Shaping a minibinder against a Ferrovibrio monooxygenase family protein

A phenylalanine flanked by two prolines marked the site, on a loop near the end of the target's chain. Beside that loop lay a helical surface rich in arginine and lysine. The target was an antibiotic biosynthesis monooxygenase family protein from Ferrovibrio, possibly a single domain of it, and the binder was a helical minibinder of 77 residues. Every structure and every effect on binding described here was computed, not measured.

Target sequence: MTQTESPTGAAAGTATATSGILELALLDVRGKQTDAFVTALSEALPLIRRQPGCRSAELRPCMENAQRFLLLVHWNSIADHEQGFRRSDDYKRWRALLHGFYEPFPVVEHYGPSL

Starting binder sequence: DEEREEIRQFLRYLRQYERYLRRRQRRRQRNNPRQLEYAIDDIEDFLEEHPPPNRRFWRYVRRALIRYRRRLRRLNP

Folding the sequences together gives this model.
Amino acid sequence: MTQTESPTGAAAGTATATSGILELALLDVRGKQTDAFVTALSEALPLIRRQPGCRSAELRPCMENAQRFLLLVHWNSIADHEQGFRRSDDYKRWRALLHGFYEPFPVVEHYGPSL
Amino acid sequence: DEEREEIRQFLRYLRQYERYLRRRQRRRQRNNPRQLEYAIDDIEDFLEEHPPPNRRFWRYVRRALIRYRRRLRRLNP
Repeated sequence: MTQTESPTGAAAGTATATSGILELALLDVRGKQTDAFVTALSEALPLIRRQPGCRSAELRPCMENAQRFLLLVHWNSIADHEQGFRRSDDYKRWRALLHGFYEPFPVVEHYGPSL
Repeated sequence: DEEREEIRQFLRYLRQYERYLRRRQRRRQRNNPRQLEYAIDDIEDFLEEHPPPNRRFWRYVRRALIRYRRRLRRLNP
């Protein structure tokens, strides 16, 4: 009998499959501070990319709104984000570098594997 | 100084988070429990990084942060 845990992570709605999970946030940067924000990213992105369980991390500018950026982080699990990165000294530096730029504060969501 | 500016930046972050919460309340949207816990964690980290102050300004700030954390915990029971 084939179990419900497919080896490819094909089961819909499973966040812990081999495909991992995606953290997503839309970052709206204050006023005329986008150049400074992008400069801060050169130090910030390595902090999250080196975290245990981080498969990739991207920040992409929105083409329709120059003040908006898409944050996409592919994690092995939500715990790697919440218990790993967010509890690390690297997160404290990430916060110090970036949080002052946001207006409004972003909403963070997590998404399971592709259907 | 650097510490005072760090505190101002953190307070600005929390003001923007409070505006987010009030906007959701006005639109009758449910709170995001992960976002609430993230804000609570950030306050806890900040309080740990700035131990009990010997200055009046920091005492007021620290007390205000403790009260705000308690309020956020009530929203995420």

The loop phenylalanine was the target's F105. In the starting model, the binder's first helix laid Y13 and Y17 against it and Y20 against the nearby V107. The binder's second helix placed Q35 by the loop's backbone and Y38 among the target's E82, R86 and V108, then presented D42, D45 and E49 to the target's basic residues R86, K92 and R95. Each variant carried one or more swaps in the binder and was compared with the incumbent, the best design up to that point.

The first variant combined Y17->L, R23->M, D41->E and D42->E, and was predicted to be harmful. It could not be placed reliably on the target, so its new contacts were unknown. The binder's D42 had formed salt bridges with the target's R86 and R95 and a hydrogen bond with its Y91, and glutamate may have carried the same charge too far out. Leucine also removed an aromatic ring from beside F105. D41 had only grazed the target's R87, and R23 had no lasting contact.

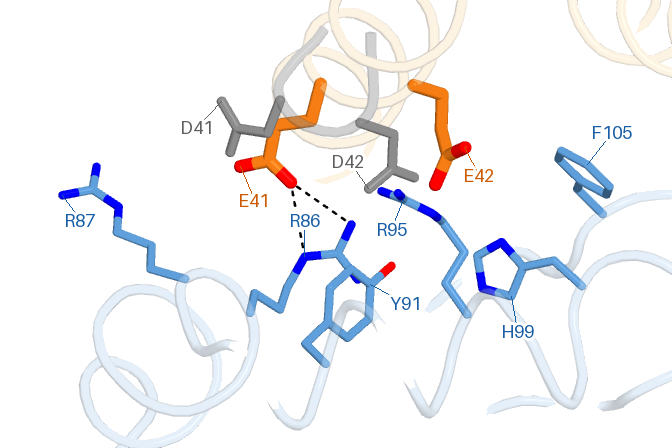
The D42->E and D41->E swaps near target R86, R87, Y91 and R95, with old side chains in gray, new ones in orange and target residues in blue. These views use one predicted model apiece and draw its polar contacts as dashes; the description keeps to bonds found in a majority of the models.

Made alone, D42->N was predicted to be strongly deleterious. The model no longer settled on a dependable binding position. Asparagine is nearly the size of aspartate and can still form hydrogen bonds, but it has no charge to offer the target's R86 and R95. This suggested that a negative charge between those arginines helped anchor the binder.

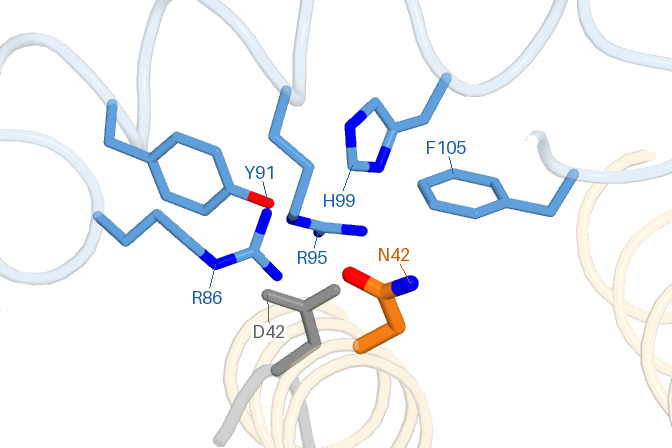
The D42->N swap with target R86, Y91 and R95.

Together, R12->H, Y17->F and E48->A were predicted to be beneficial, and this variant became the incumbent. The binder's R12 had lain against the target's R30, placing like charges close together. The smaller, mostly neutral histidine still touched R30, reached E103 and formed a hydrogen bond with the backbone of Y102. F17 kept the contact with F105, while position 48 stayed clear of the target. The binder's Q16 also settled against P104 and F105, and its Q9 against G100, although R34 lost touch with the target's I78. Relief of charge repulsion was a plausible explanation, but no swap was tested separately.

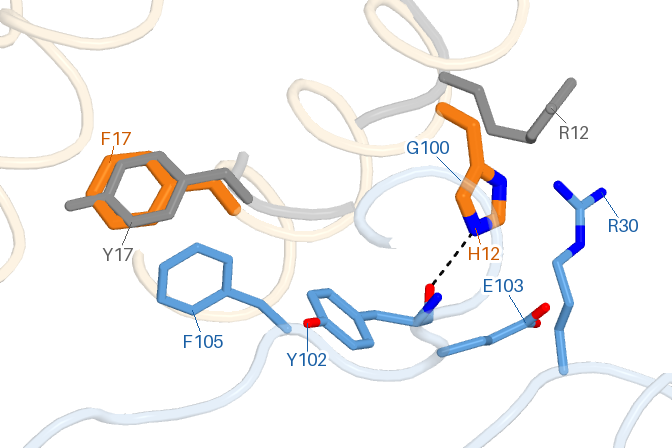
The R12->H and Y17->F swaps with target R30, Y102, E103 and F105.

A variant bearing Q9->M, F17->Q, R34->E and E49->Q was predicted to be severely damaging. Its placement was too uncertain to reveal new contacts, but the old ones suggested several causes. Reversing the charge of the binder's R34 would turn a salt bridge with the target's E82 into repulsion, and neutralizing E49 would remove one with R95. Glutamine also replaced the ring beside F105 with a polar group, while methionine put a greasier chain next to G100.

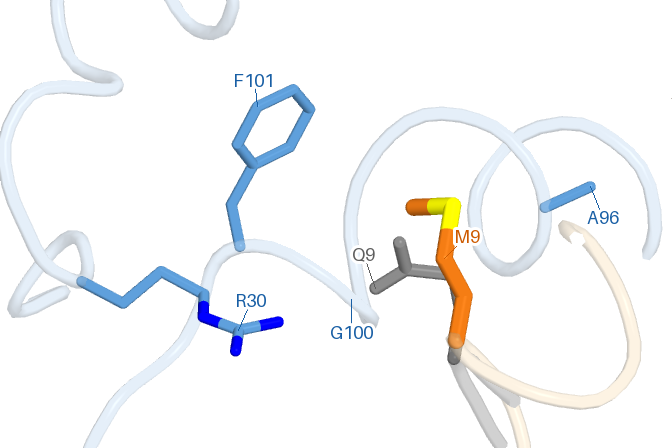
The Q9->M swap near target R30, A96 and G100.

The prediction for H12->M, Y13->F, F17->L and D45->S was a harmful one. M12 merely brushed the target's R30, giving up the histidine's contact with E103 and its backbone hydrogen bond. L17 fell short of F105, and the binder's Q16 and Y20 lost that ring too. S45 only skimmed the target's K92, where aspartate had paired with R95. F13 alone preserved its predecessor's contacts, with H99 and F105. The likely cost was a looser fit along both helices.

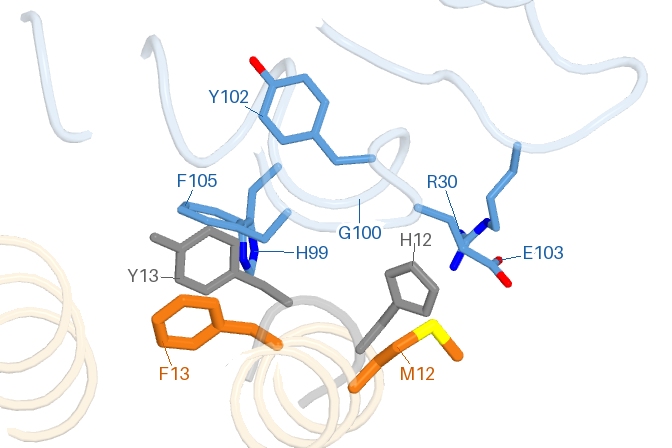
The H12->M and Y13->F swaps with target R30, H99, E103 and F105.

Combining F17->Y, D42->E and F46->L was predicted to be highly deleterious. No trustworthy arrangement of the complex emerged. The starting design had accommodated tyrosine at position 17, and F46 had made only glancing contact with the target's R95. Suspicion therefore fell on the longer acid at position 42, which may have fitted poorly among R86, Y91 and R95, though that swap was never made alone.

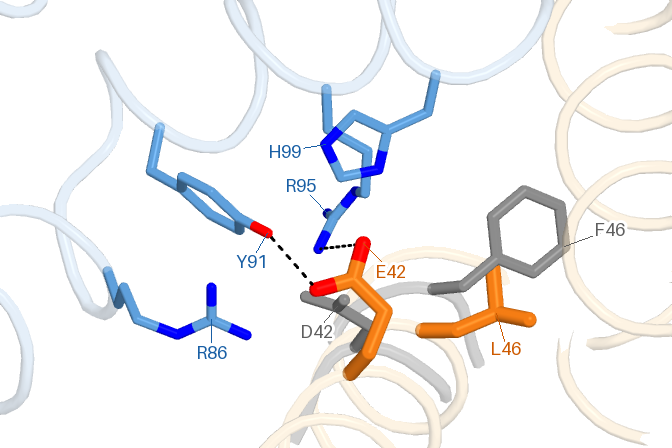
The D42->E and F46->L swaps with target R86, Y91 and R95.

The set Q9->R, Q16->E, Y20->K and Y38->F was predicted to be very damaging. The binder's position became indeterminate. Its Y38 had nestled among the target's H81, E82, R86 and V108, and phenylalanine lacked the hydroxyl for a hydrogen bond to E82. The other swaps brought charge to the loop: a glutamate beside the target's E103, a lysine against the nonpolar F105 and V107, and an arginine by G100. Any of these could have contributed.

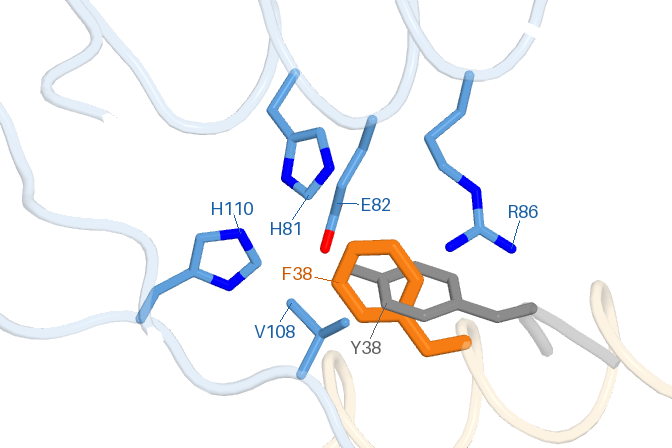
The Y38->F swap with target H81, E82, R86 and V108.

Pairing Q9->Y with F17->I was predicted to be harmful. The model gave no reliable placement for this variant. The binder's Q9 had rested against the target's G100, where a bulky ring might have been crowded. Isoleucine, shorter than phenylalanine and branched near the backbone, may also have struggled to reach F105.

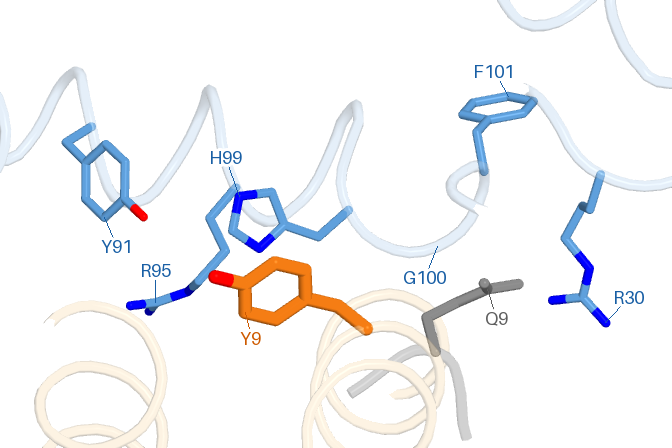
The Q9->Y swap near target R30, H99 and G100, with the variant laid onto the earlier design's pose.

Y13->L and F17->V were likewise predicted to be deleterious as a pair. Again the arrangement of the complex was uncertain. Both original rings had touched the target's F105, and Y13 had also touched H99. The replacements were hydrophobic but smaller, which suggested that this surface needed the reach and broad faces of aromatic side chains.

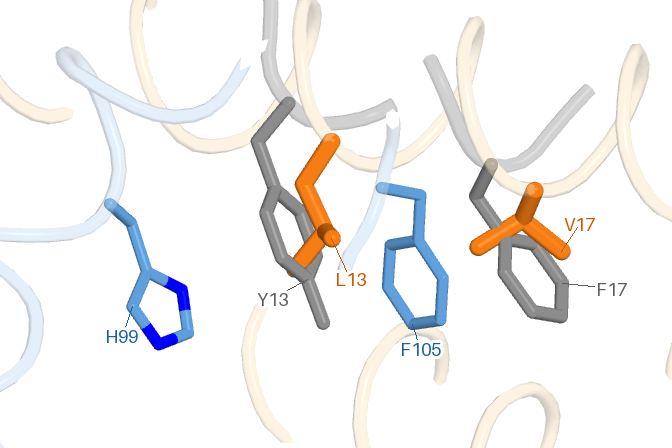
The Y13->L and F17->V swaps by target H99 and F105, with the variant laid onto the earlier design's pose.

The swaps E3->A, R4->E, Q9->G and L47->I were predicted to be advantageous, and all were carried into a new incumbent. Only position 9 met the target. Glycine there lightly touched H99 and G100, and the binder's H12 gained a contact with G100. Removing the glutamine side chain may have made room for the histidine to approach the loop, although effects of the other swaps on helix stability or overall charge could not be excluded.

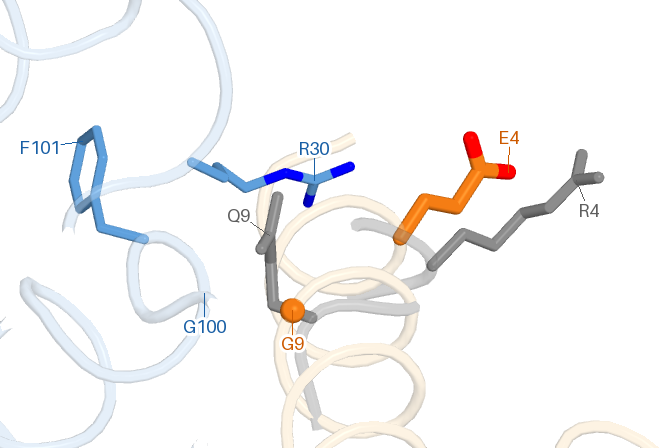
The Q9->G and R4->E swaps with target R30, G100 and F101.

A large harmful effect was predicted for G9->R, H12->R, Q16->E and Y38->M. The variant had no well-defined position on the target. Arginines at positions 9 and 12 brought positive charge toward the target's R30, with which H12 had by then formed a hydrogen bond. Glutamate again stood to face the target's E103, and methionine could supply neither the ring of Y38 nor its hydrogen bond with E82. These possible costs could not be separated.

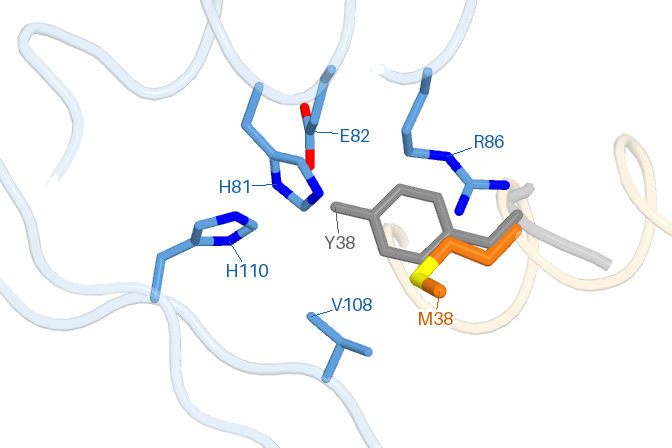
The Y38->M swap with target H81, E82, R86 and V108.

Q16->M, F17->Y and Y38->I together were predicted to be strongly damaging. The complex could not be modelled with any certainty. Methionine removed the binder's polar amide beside E103 and F105, and tyrosine restored a hydroxyl at position 17. Isoleucine offered no hydroxyl to the target's E82 and less surface to H81, R86 and V108. Phenylalanine, methionine and isoleucine at position 38 had now all appeared in badly faring variants, which pointed to a need for tyrosine, though each had come with other swaps.

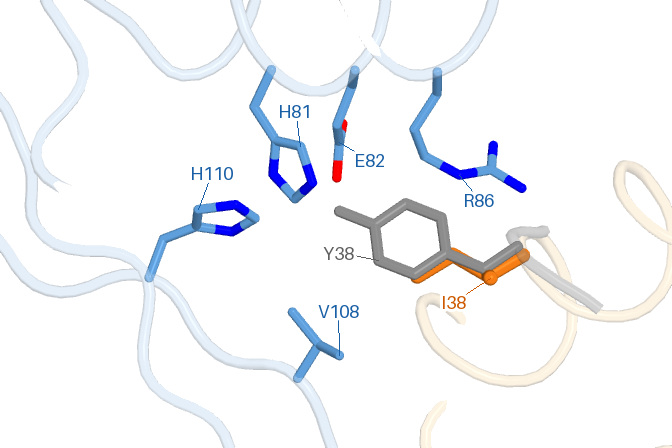
The Y38->I swap with target H81, E82, R86 and V108.

F46->I with E49->D was predicted to be helpful, and the pair joined the incumbent. Isoleucine rested against the target's R95, which phenylalanine had scarcely reached. The shorter acid at position 49 kept a salt bridge with K92 and gave up the one with R95. Elsewhere, the binder's Y13 gained contact with Y102, while Q35 no longer pressed against V108 nor Y38 against H81. A closer fit along the nonpolar stem of R95 may have outweighed these losses, but the credit belonged to the pair.

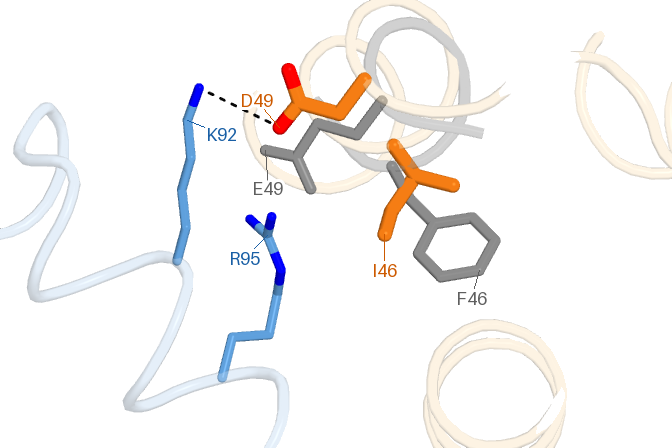
The E49->D and F46->I swaps with target K92 and R95.

The combination of R30->P, Q35->N and R71->V in the binder was predicted to be deleterious. Positions 30 and 71 had no lasting target contact before or after. N35 kept the glutamine's contact with V107 and its hydrogen bond to the backbone of V108, and also lay against V108 itself. However, the binder shifted. Its F10 reached F105 and its Y38 reached H81, but E6 left A96, and H12 came away from the target's R30 and G100. The shorter amide or the new loop proline may have prompted the movement.

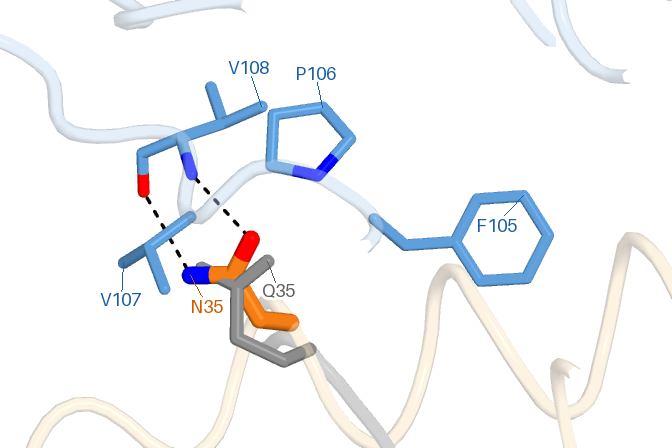
The Q35->N swap with target F105, P106, V107 and V108.

When Q35->N was joined by I66->V, the result was predicted to be severely harmful. Position 66, in the binder's third helix, stayed away from the target, and N35 again held V107 and V108. The binder's N32, R34 and Y38 gained contacts nearby, but its H12 lost G100, E103 and the hydrogen bond to the backbone of Y102. A closer approach in one region seemed to have come at the expense of the first helix.

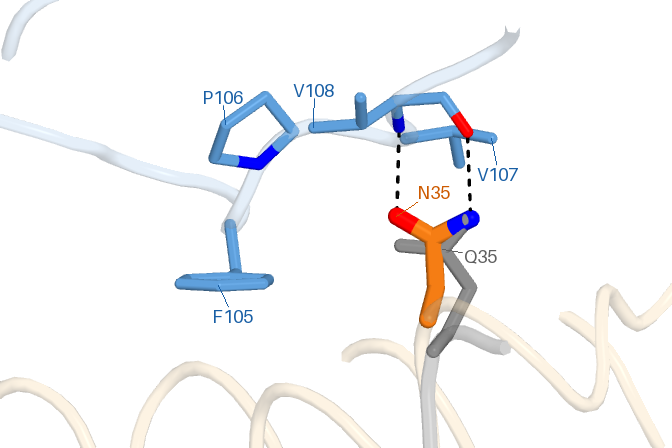
The Q35->N swap beside the target loop from F105 to V108.

The single swap A64->L was predicted to be beneficial and was carried forward in the incumbent. Neither residue made lasting contact with the target, so the interface did not explain the gain. A larger hydrophobic side chain in the third helix might have steadied the binder's own fold, but that remained conjecture.

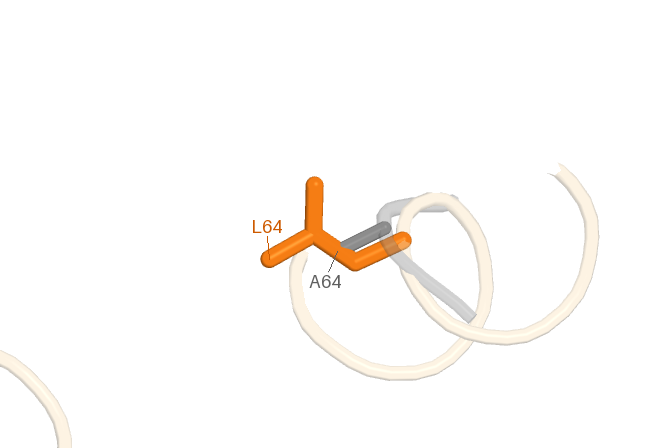
The A64->L swap, with no target residue close enough to be drawn.

Introducing R8->A, Q29->L and P51->L was predicted to be highly damaging. None of these binder positions engaged the target before or after, and the contacts offered no explanation. Positions 29 and 51 lay in loops, where exposed leucines or the loss of a rigid proline could have disturbed the arrangement of the helices.

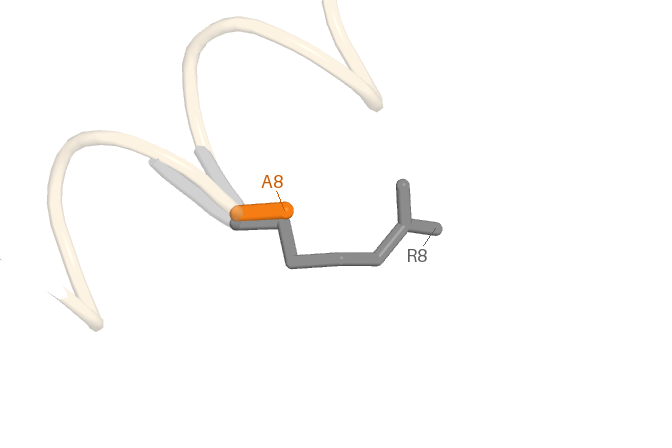
The R8->A swap, with no target residue near enough to be shown.

On its own, Q35->N was predicted to be strongly deleterious. Locally little seemed amiss, since asparagine touched the target's V107 and V108 and kept the backbone hydrogen bond, while Y38 regained H81. Along the binder's first helix, however, H12 lost E103, Y13 lost Y102 and Q16 lost F105. This variant isolated the swap, and suggested that making the same hydrogen bond with a side chain one carbon shorter pulled the rest of the binder out of alignment.

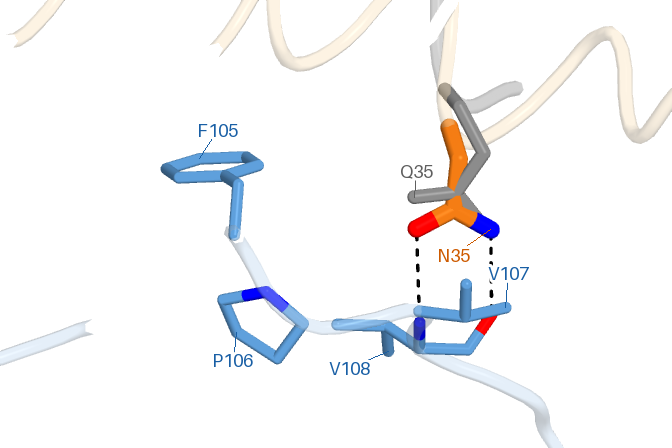
The Q35->N swap shown with target F105, P106, V107 and V108.

D1->S together with Q35->N was also predicted to be very harmful. The binder's first residue stayed clear of the target, and N35 made the same local contacts as before. The first helix again loosened, with E6 parting from the target's A96, H12 from E103 and Y13 from Y102. The pattern matched that of asparagine alone.

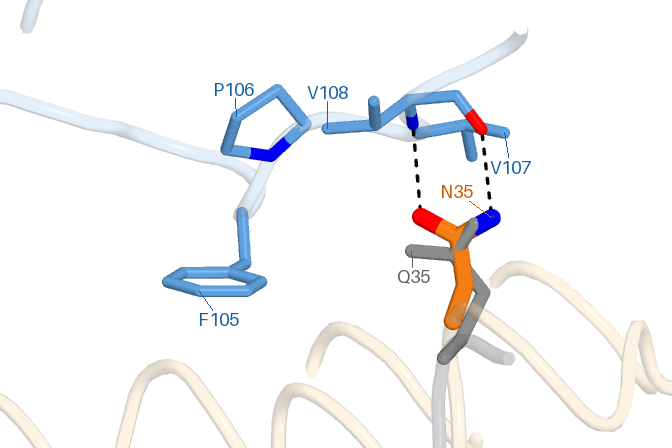
The Q35->N swap next to target residues F105 through V108.

The best design overall was the incumbent formed by A64->L. It also carried E3->A, R4->E, Q9->G, R12->H, Y17->F, F46->I, L47->I, E48->A and E49->D. It was predicted to be far better than the starting design, and its interface was modelled with confidence.

Final binder sequence: DEAEEEIRGFLHYLRQFERYLRRRQRRRQRNNPRQLEYAIDDIEDIIADHPPPNRRFWRYVRRLLIRYRRRLRRLNP

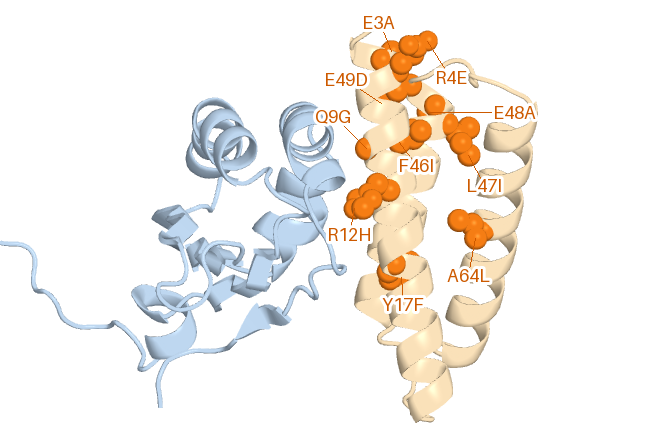
The whole final complex, with the target in pale blue, the binder in pale orange and the side chains that differ from the start as orange spheres.

Along the target's loop, the predictions favored aromatic rings around F105, supplied by the binder's Y13, F17 and Y20, with an uncharged Q16 alongside. Near the target's R30 and G100 they favored histidine at position 12 and a very small residue at position 9. Variants with smaller aliphatic residues in place of the rings, bulk at position 9 or added positive charge near the target's R30 fared poorly, although those lessons came from combined swaps.

On the binder's second helix, the clearest predicted preferences were for a negative charge at position 42, as aspartate between the target's R86 and R95, and for the full length of glutamine at position 35, reaching the backbone of V108. Asparagine at either position was a swap to avoid. With less direct support, the predictions favored R34 and Y38 facing the target's E82, D45 and I46 against R95, and D49 beside K92. Away from the interface they favored leucine at position 64 and disfavored changing R8, Q29 and P51 together to nonpolar residues. Above all, they favored side chains whose charge and length let both helices rest on the target at once.